# Design review: a minibinder against an Adlercreutzia nucleotidyltransferase domain protein

The starting design is a helical, 93-residue minibinder that rests its third and fourth helices mostly on loops of the target, a polymerase beta nucleotidyltransferase domain-containing protein from Adlercreutzia.

Starting design: SRRQREAVLAVYEEIERIIREKLGDKPEIRELILFALEELYKLAKKLGGDPALLNDAMREYLIRFYQEIKGTEAANYMPILLQFQKRVMKIVQ

Target: MYEYCDIAMCPASVLTTVDETVAAVAAICRDHQSEAWLFGSQARHEAHAGSDIDIAVRSDDFDAIEELVDEIDTVFLIDLVDLNVTHKKGLEDAWISIA

Backbone model:
Amino acid sequence: MYEYCDIAMCPASVLTTVDETVAAVAAICRDHQSEAWLFGSQARHEAHAGSDIDIAVRSDDFDAIEELVDEIDTVFLIDLVDLNVTHKKGLEDAWISIA
Amino acid sequence: SRRQREAVLAVYEEIERIIREKLGDKPEIRELILFALEELYKLAKKLGGDPALLNDAMREYLIRFYQEIKGTEAANYMPILLQFQKRVMKIVQ
Repeated sequence: MYEYCDIAMCPASVLTTVDETVAAVAAICRDHQSEAWLFGSQARHEAHAGSDIDIAVRSDDFDAIEELVDEIDTVFLIDLVDLNVTHKKGLEDAWISIA
Repeated sequence: SRRQREAVLAVYEEIERIIREKLGDKPEIRELILFALEELYKLAKKLGGDPALLNDAMREYLIRFYQEIKGTEAANYMPILLQFQKRVMKIVQ
């Protein structure tokens, strides 16, 4: 049984905290043998009203991860950055590894 | 902007239609979910010029609304309301 719950029978639950949401993204990335980092205001502990969750992903499977992350039922918006495509090197120096 | 407000209205109308289609046989739940949708739309009209404030207001409302209905059948329809939030924020950000 996938993660001890049949996918078709898992009850809907809404994630209402940053920690729960980040954990869900991290689990998806681990299932795809991929690395991920929390960055931006959440990683700097400067997040306040309206802050998104910014996650950088290094993966050969980014499109699949993006689709699964979009299906997470959370009250937070998640902004995924594909590190295999993005040229923003050296702009983020406070990344926290999550997968 | 006028274009943004028209796009937000279009999202509201599409999601309202989906709610009425999915909950046609469950009027009490339908009206509860429609009430929440309307409250989110009012926030979007009021705060659409400030995306960060709008996102926070919608998130706060959704958290409180979910707390009231979790554990009930109505909670199964929360994803529809979360879709409204996501689509509106893509428009106004």

Binder I63, Y66, M78 and L82 cover a patch around target V14, T16 and V75. Binder N55 and D56 meet the target's A49–G50 loop, while binder K86 pairs with target D70. All structures and binding effects here are computed, not measured. Each mutant is built on and compared with the reference, the best design so far, and only improvements carry forward.

## D56A

Binder D56, on helix 3, rests against target A49. Introducing D56A raises predicted affinity, and the mutant becomes the reference. Alanine keeps the contact, while binder N55 gains a hydrogen bond to target D52 and binder R59 one to the target A49 backbone. Removing the carboxylate may free these neighbours to settle better.

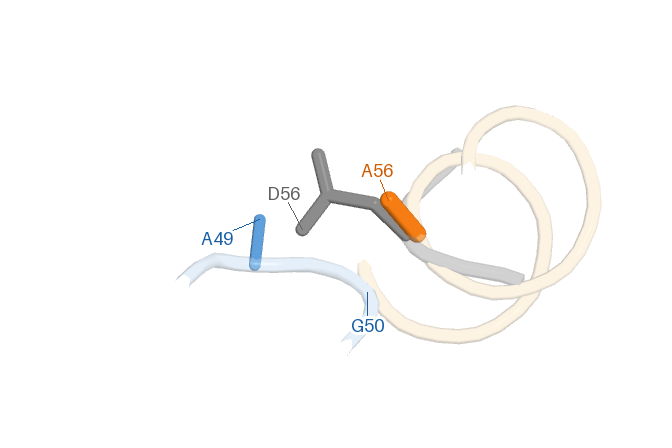
D56A beside target A49 and G50, with the old side chain gray, the new one orange and target residues blue. Dashes in these pictures mark polar contacts in a single prediction; the description keeps to bonds found in a majority of the models.

## A75F, Q85W and Q93R

Binder Q85 hydrogen-bonds to the target V75 backbone; binder A75 grazes target A12, and binder Q93 grazes target D52 and L77. Together these substitutions sharply lower predicted affinity. No reliable pose emerges. Tryptophan may be too bulky to replace glutamine, but its effect is not isolated.

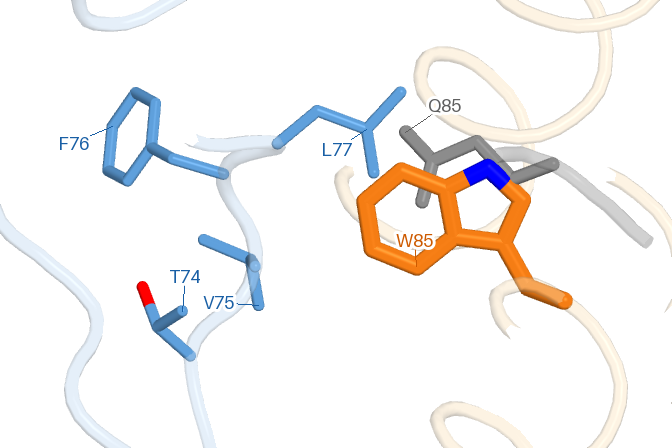
Q85W near target T74, V75, F76 and L77.

## A56Q, R59F and L62Q

Binder R59 bonds to the backbone of target A49, S51 and V75; binder A56 and L62 lie beside target A49 and V75, respectively. The triple change badly hurts modelled binding. Phenylalanine still packs against target V75 and F76, but neither new glutamine makes firm contact, and binder N55 and Q85 lose bonds to the target backbone. Lost hydrogen bonding probably outweighs the ring's packing.

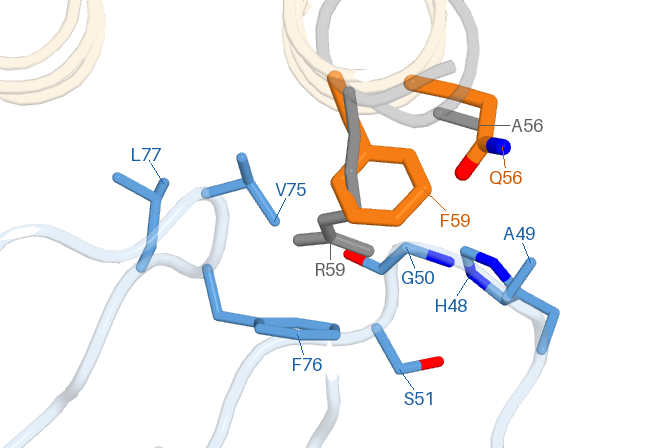
R59F and A56Q among target A49, G50, V75 and F76.

## A52Q, N55H and Q85L

Binder A52 brushes target G50, binder N55 bonds to target G50 and D52, and binder Q85 bonds to target V75. Bearing these substitutions, the binder is expected to bind less strongly. Histidine bonds to the backbone of target G50 and V75 but gives up target D52. Leucine cannot replace glutamine's bond, and binder R59 also loses its bond to target V75, plausibly a poor trade overall.

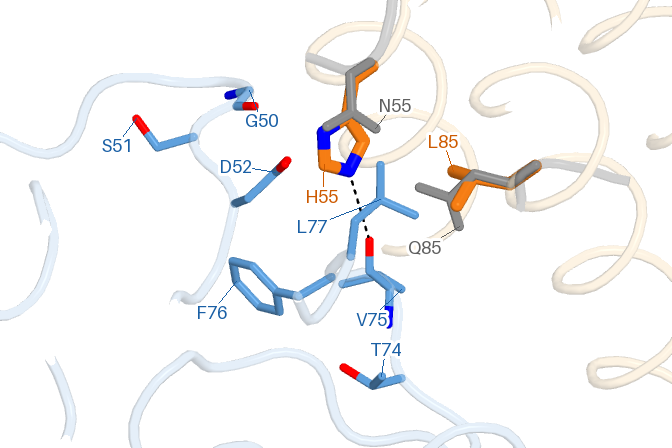
N55H and Q85L with target G50, D52, V75 and L77.

## L82E, K86A and Q93M

Binder L82 nestles among target V14, D73, T74 and V75, binder K86 forms a salt bridge with target D70, and binder Q93 is peripheral. The mutant complex is predicted to hold far less tightly than the reference. Its pose is uncertain. Putting an acid in a largely nonpolar site while removing a charge pair is a likely cause.

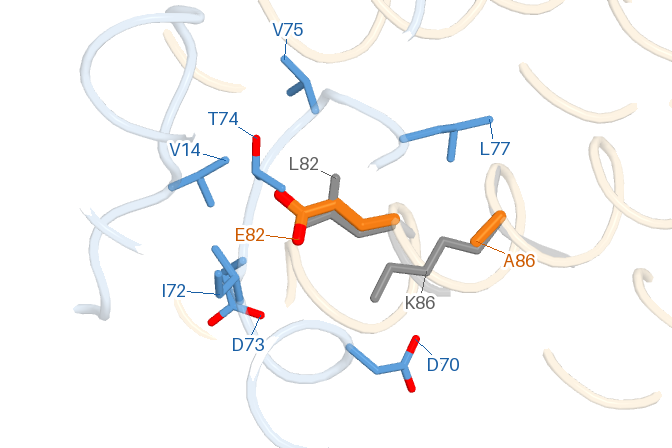
L82E and K86A, overlaid on the reference pose, near target V14, D70 and V75.

## R59K, E73R and K86V

Binder R59 and K86 both hydrogen-bond to target backbone, whereas binder E73 makes no lasting contact. Introducing the three substitutions greatly lowers computed affinity. The binder cannot be placed reliably. Lysine keeps arginine's charge but may not reproduce its spread of hydrogen bonds, and valine cannot pair with target D70.

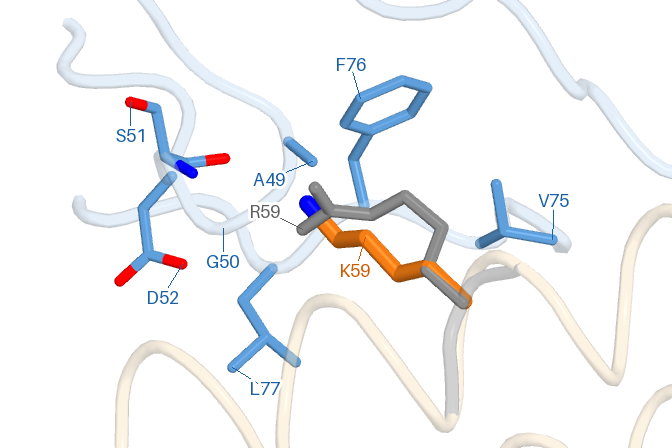
R59K, overlaid on the reference pose, near target A49, S51 and V75.

## I63N

Binder I63, on helix 3, lies against target T16 and V75. This substitution alone cuts predicted affinity steeply. No dependable pose remains, suggesting that the patch needs nonpolar cover that an amide cannot supply.

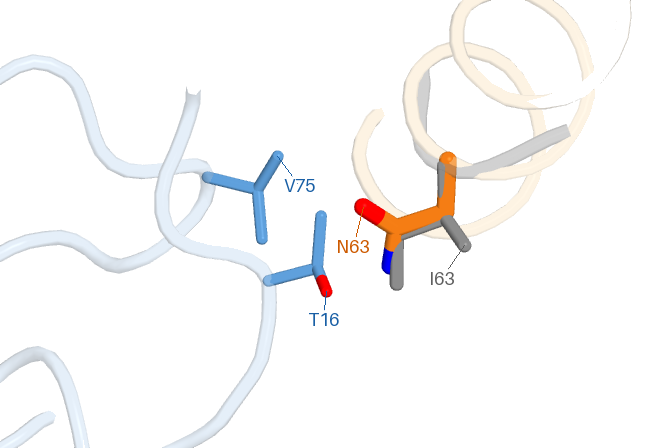
I63N, overlaid on the reference pose, beside target T16 and V75.

## A56K, A75L and Q93D

Binder A56 contacts target A49, while binder A75 and Q93 skim target A12 and D52, respectively. The combination severely hurts modelled binding. Lysine and leucine pack against target A49 and A12, but the aspartate sits near target D52, and binder Y66 loses its bond to the target V14 backbone. Charge repulsion and the lost bond may both contribute.

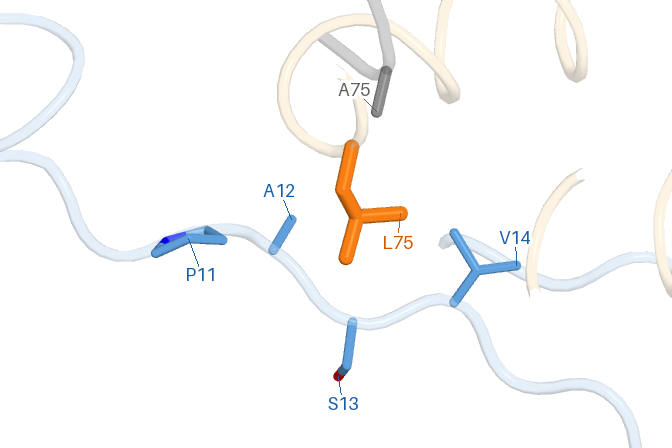
A75L beside target P11, A12, S13 and V14.

## P79N

Binder P79, in helix 4, leans on target D73. Bearing P79N, the binder has about the same predicted strength, so the reference stands. Asparagine scarcely reaches target D73, which suggests that this contact matters little.

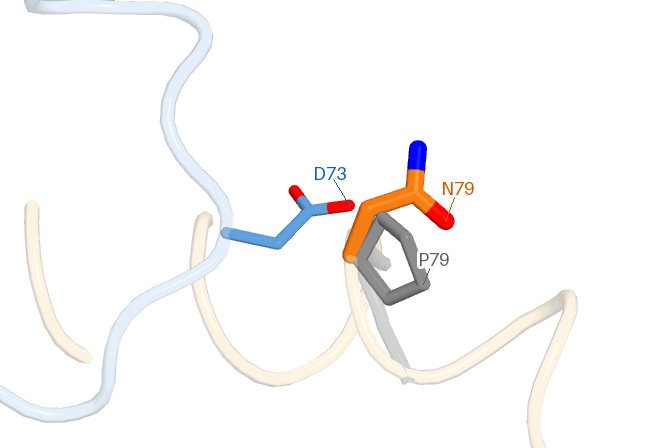
P79N beside target D73.

## I29L, A56Y and N76S

Binder A56 touches target A49, binder N76 bonds to the target A12 backbone, and binder I29 is off the interface. This complex is predicted to be less tight than the reference. Tyrosine keeps the contact with target A49, but serine only grazes target A12. The lost hydrogen bond is one possible cause.

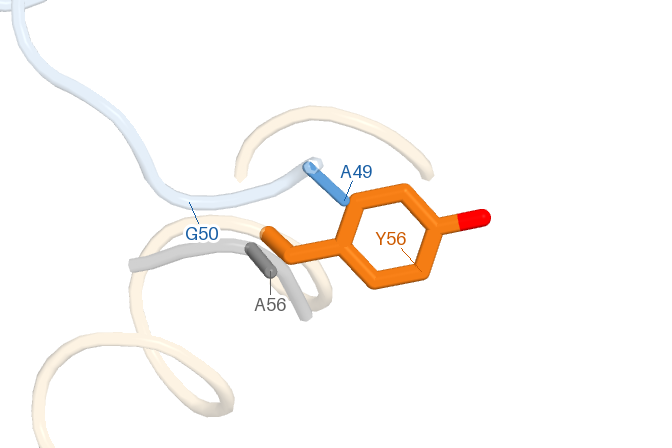
A56Y beside target A49 and G50.

## I15L, L23I and A56D

Binder I15 and L23, on helix 1, have no stable target contact; binder A56 meets target A49. Introducing these substitutions leaves predicted affinity roughly level, and none is kept. Aspartate still meets target A49, while binder P79 loses its packing on target D73. The contacts do not explain why reversing D56A is tolerated here.

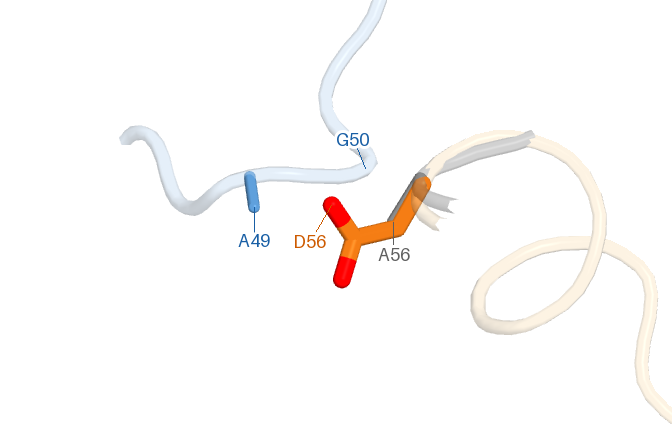
A56D beside target A49 and G50.

## R59F, T72R and N76Y

Binder R59 and N76 bond to target backbone, and binder T72, in a loop, brushes target P11. These substitutions lower computed affinity drastically. There is no trustworthy pose to inspect, though phenylalanine's inability to make arginine's hydrogen bonds is again a plausible factor.

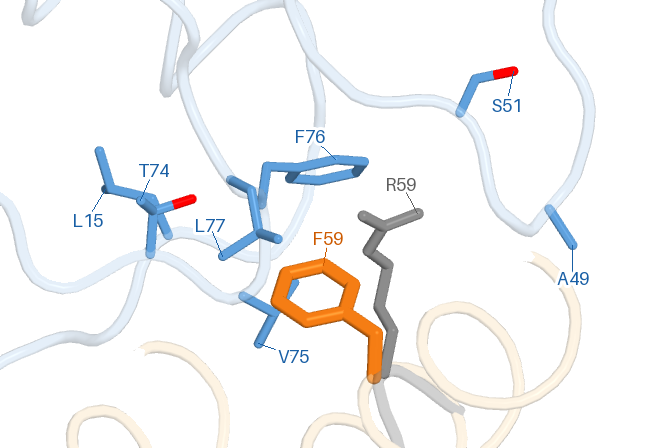
R59F, overlaid on the reference pose, near target A49, S51, V75 and F76.

## Q4M, R64A and Y66W

Binder Y66 covers target S13, V14 and T16 and bonds to that valine's backbone; binder Q4 and R64 make no steady contact. The change helps predicted binding, and all three substitutions enter the reference. Tryptophan gives up the bond and lies across target A12, S13 and V14. As the only new residue touching the target, its broad ring is a plausible but unproven source of the gain.

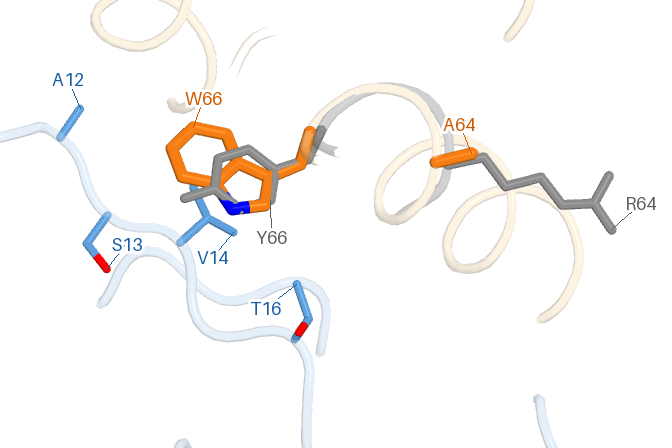
Y66W and R64A with target A12, S13, V14 and T16.

## N55T, P79M and L82S

Binder N55 bonds to target G50 and D52, binder P79 meets target D73, and binder L82 fills the site by target V14 and V75. With these substitutions, the binder is expected to bind far less strongly. Its placement is unresolved. A small, polar serine may leave leucine's site unfilled.

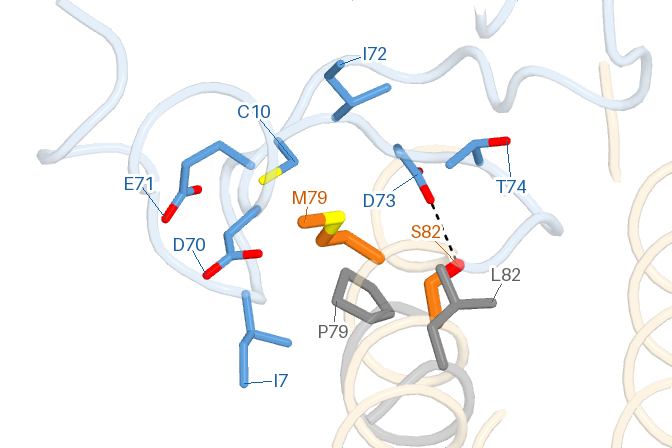
L82S and P79M near target D70, D73 and T74.

## I63N, W66L and M89A

Binder I63 covers target T16 and V75, binder W66 covers target A12 to V14, and binder M89 meets target L77. The modelled complex is far weaker than the reference. It has no convincing pose. I63N was damaging alone and may suffice to explain this, so the other two are hard to judge.

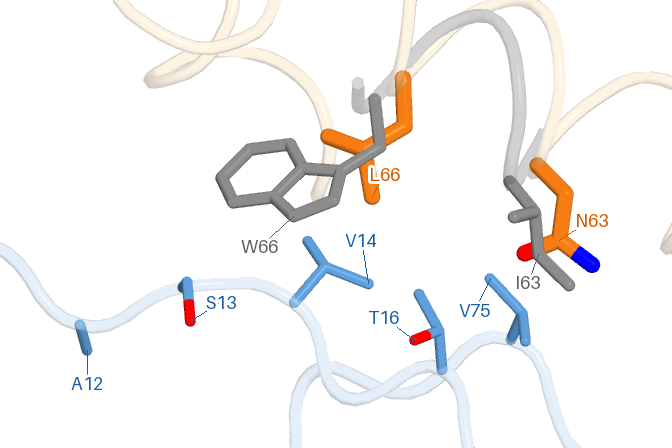
W66L and I63N with target A12, V14, T16 and V75.

## A52G, N55S and P79H

Binder A52 grazes target H48 and G50, binder N55 bonds to target G50 and D52, and binder P79 touches target D73. Bearing these substitutions, the binder is predicted to bind more strongly and becomes the reference. Serine drops the bond to target D52 but keeps the one to the target G50 backbone and adds packing there. Glycine and histidine make only glancing contact. Smaller residues may fit this loop more closely, although no substitution is isolated.

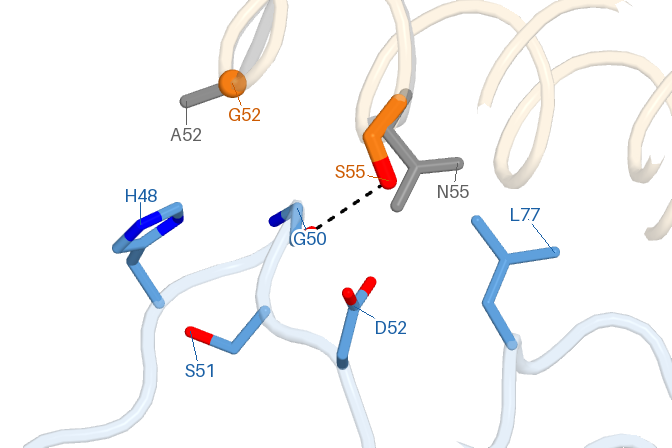
N55S and A52G beside target H48, G50 and D52.

## A56D, W66Y and N76Y

Binder A56 meets target A49, binder W66 spans target A12 to V14, and binder N76 now only brushes target A12. The mutant complex is computed to hold much less tightly than the reference. Both tyrosines bond to target backbone, but binder S55 loses its hold on target G50, and binder R59 its bond to target S51. Disturbance of that loop, perhaps by aspartate in this altered setting, may outweigh the new bonds.

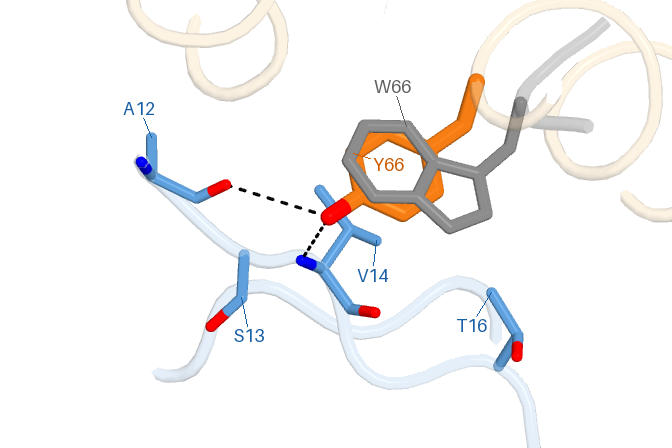
W66Y beside target A12, S13, V14 and T16.

## The resulting design and what the target wants

The best design carries Q4M, A52G, N55S, D56A, R64A, Y66W and P79H. It is predicted to bind far better than the start, with a confidently modelled interface.

Final design: SRRMREAVLAVYEEIERIIREKLGDKPEIRELILFALEELYKLAKKLGGDPGLLSAAMREYLIAFWQEIKGTEAANYMHILLQFQKRVMKIVQ

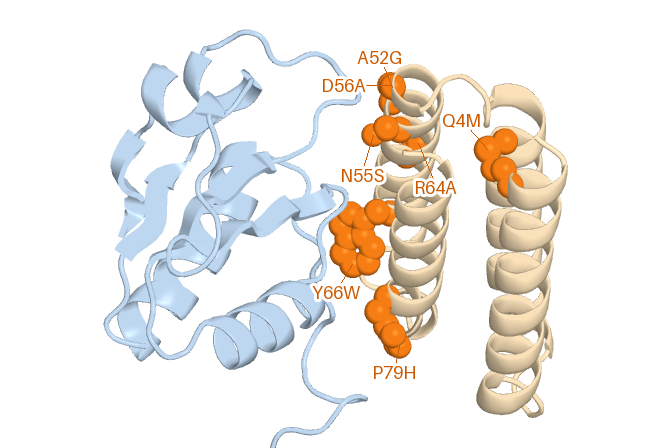
The final complex, with the target pale blue, the binder pale orange and side chains that differ from the start as orange spheres.

The predictions favor nonpolar cover around target V14 and V75, supplied by binder I63, W66, M78 and L82, with binder M89 against target L77. The case for I63 is the clearest, since it is tested alone. They also favor hydrogen-bond donors facing exposed loop backbone: binder R59 for target A49, S51 and V75, and binder Q85 for target V75. Binder K86 adds a positive charge opposite target D70. Evidence for these polar positions comes from combined substitutions.

Beside target A49 and G50, the best-predicted design has small residues at binder positions 52, 55 and 56, though aspartate at 56 is tolerated in one setting. Binder position 79 appears permissive. The predictions argue against polar residues at binder 63 or 82, against replacing binder R59, Q85 or K86, and more tentatively against an acid near target D52.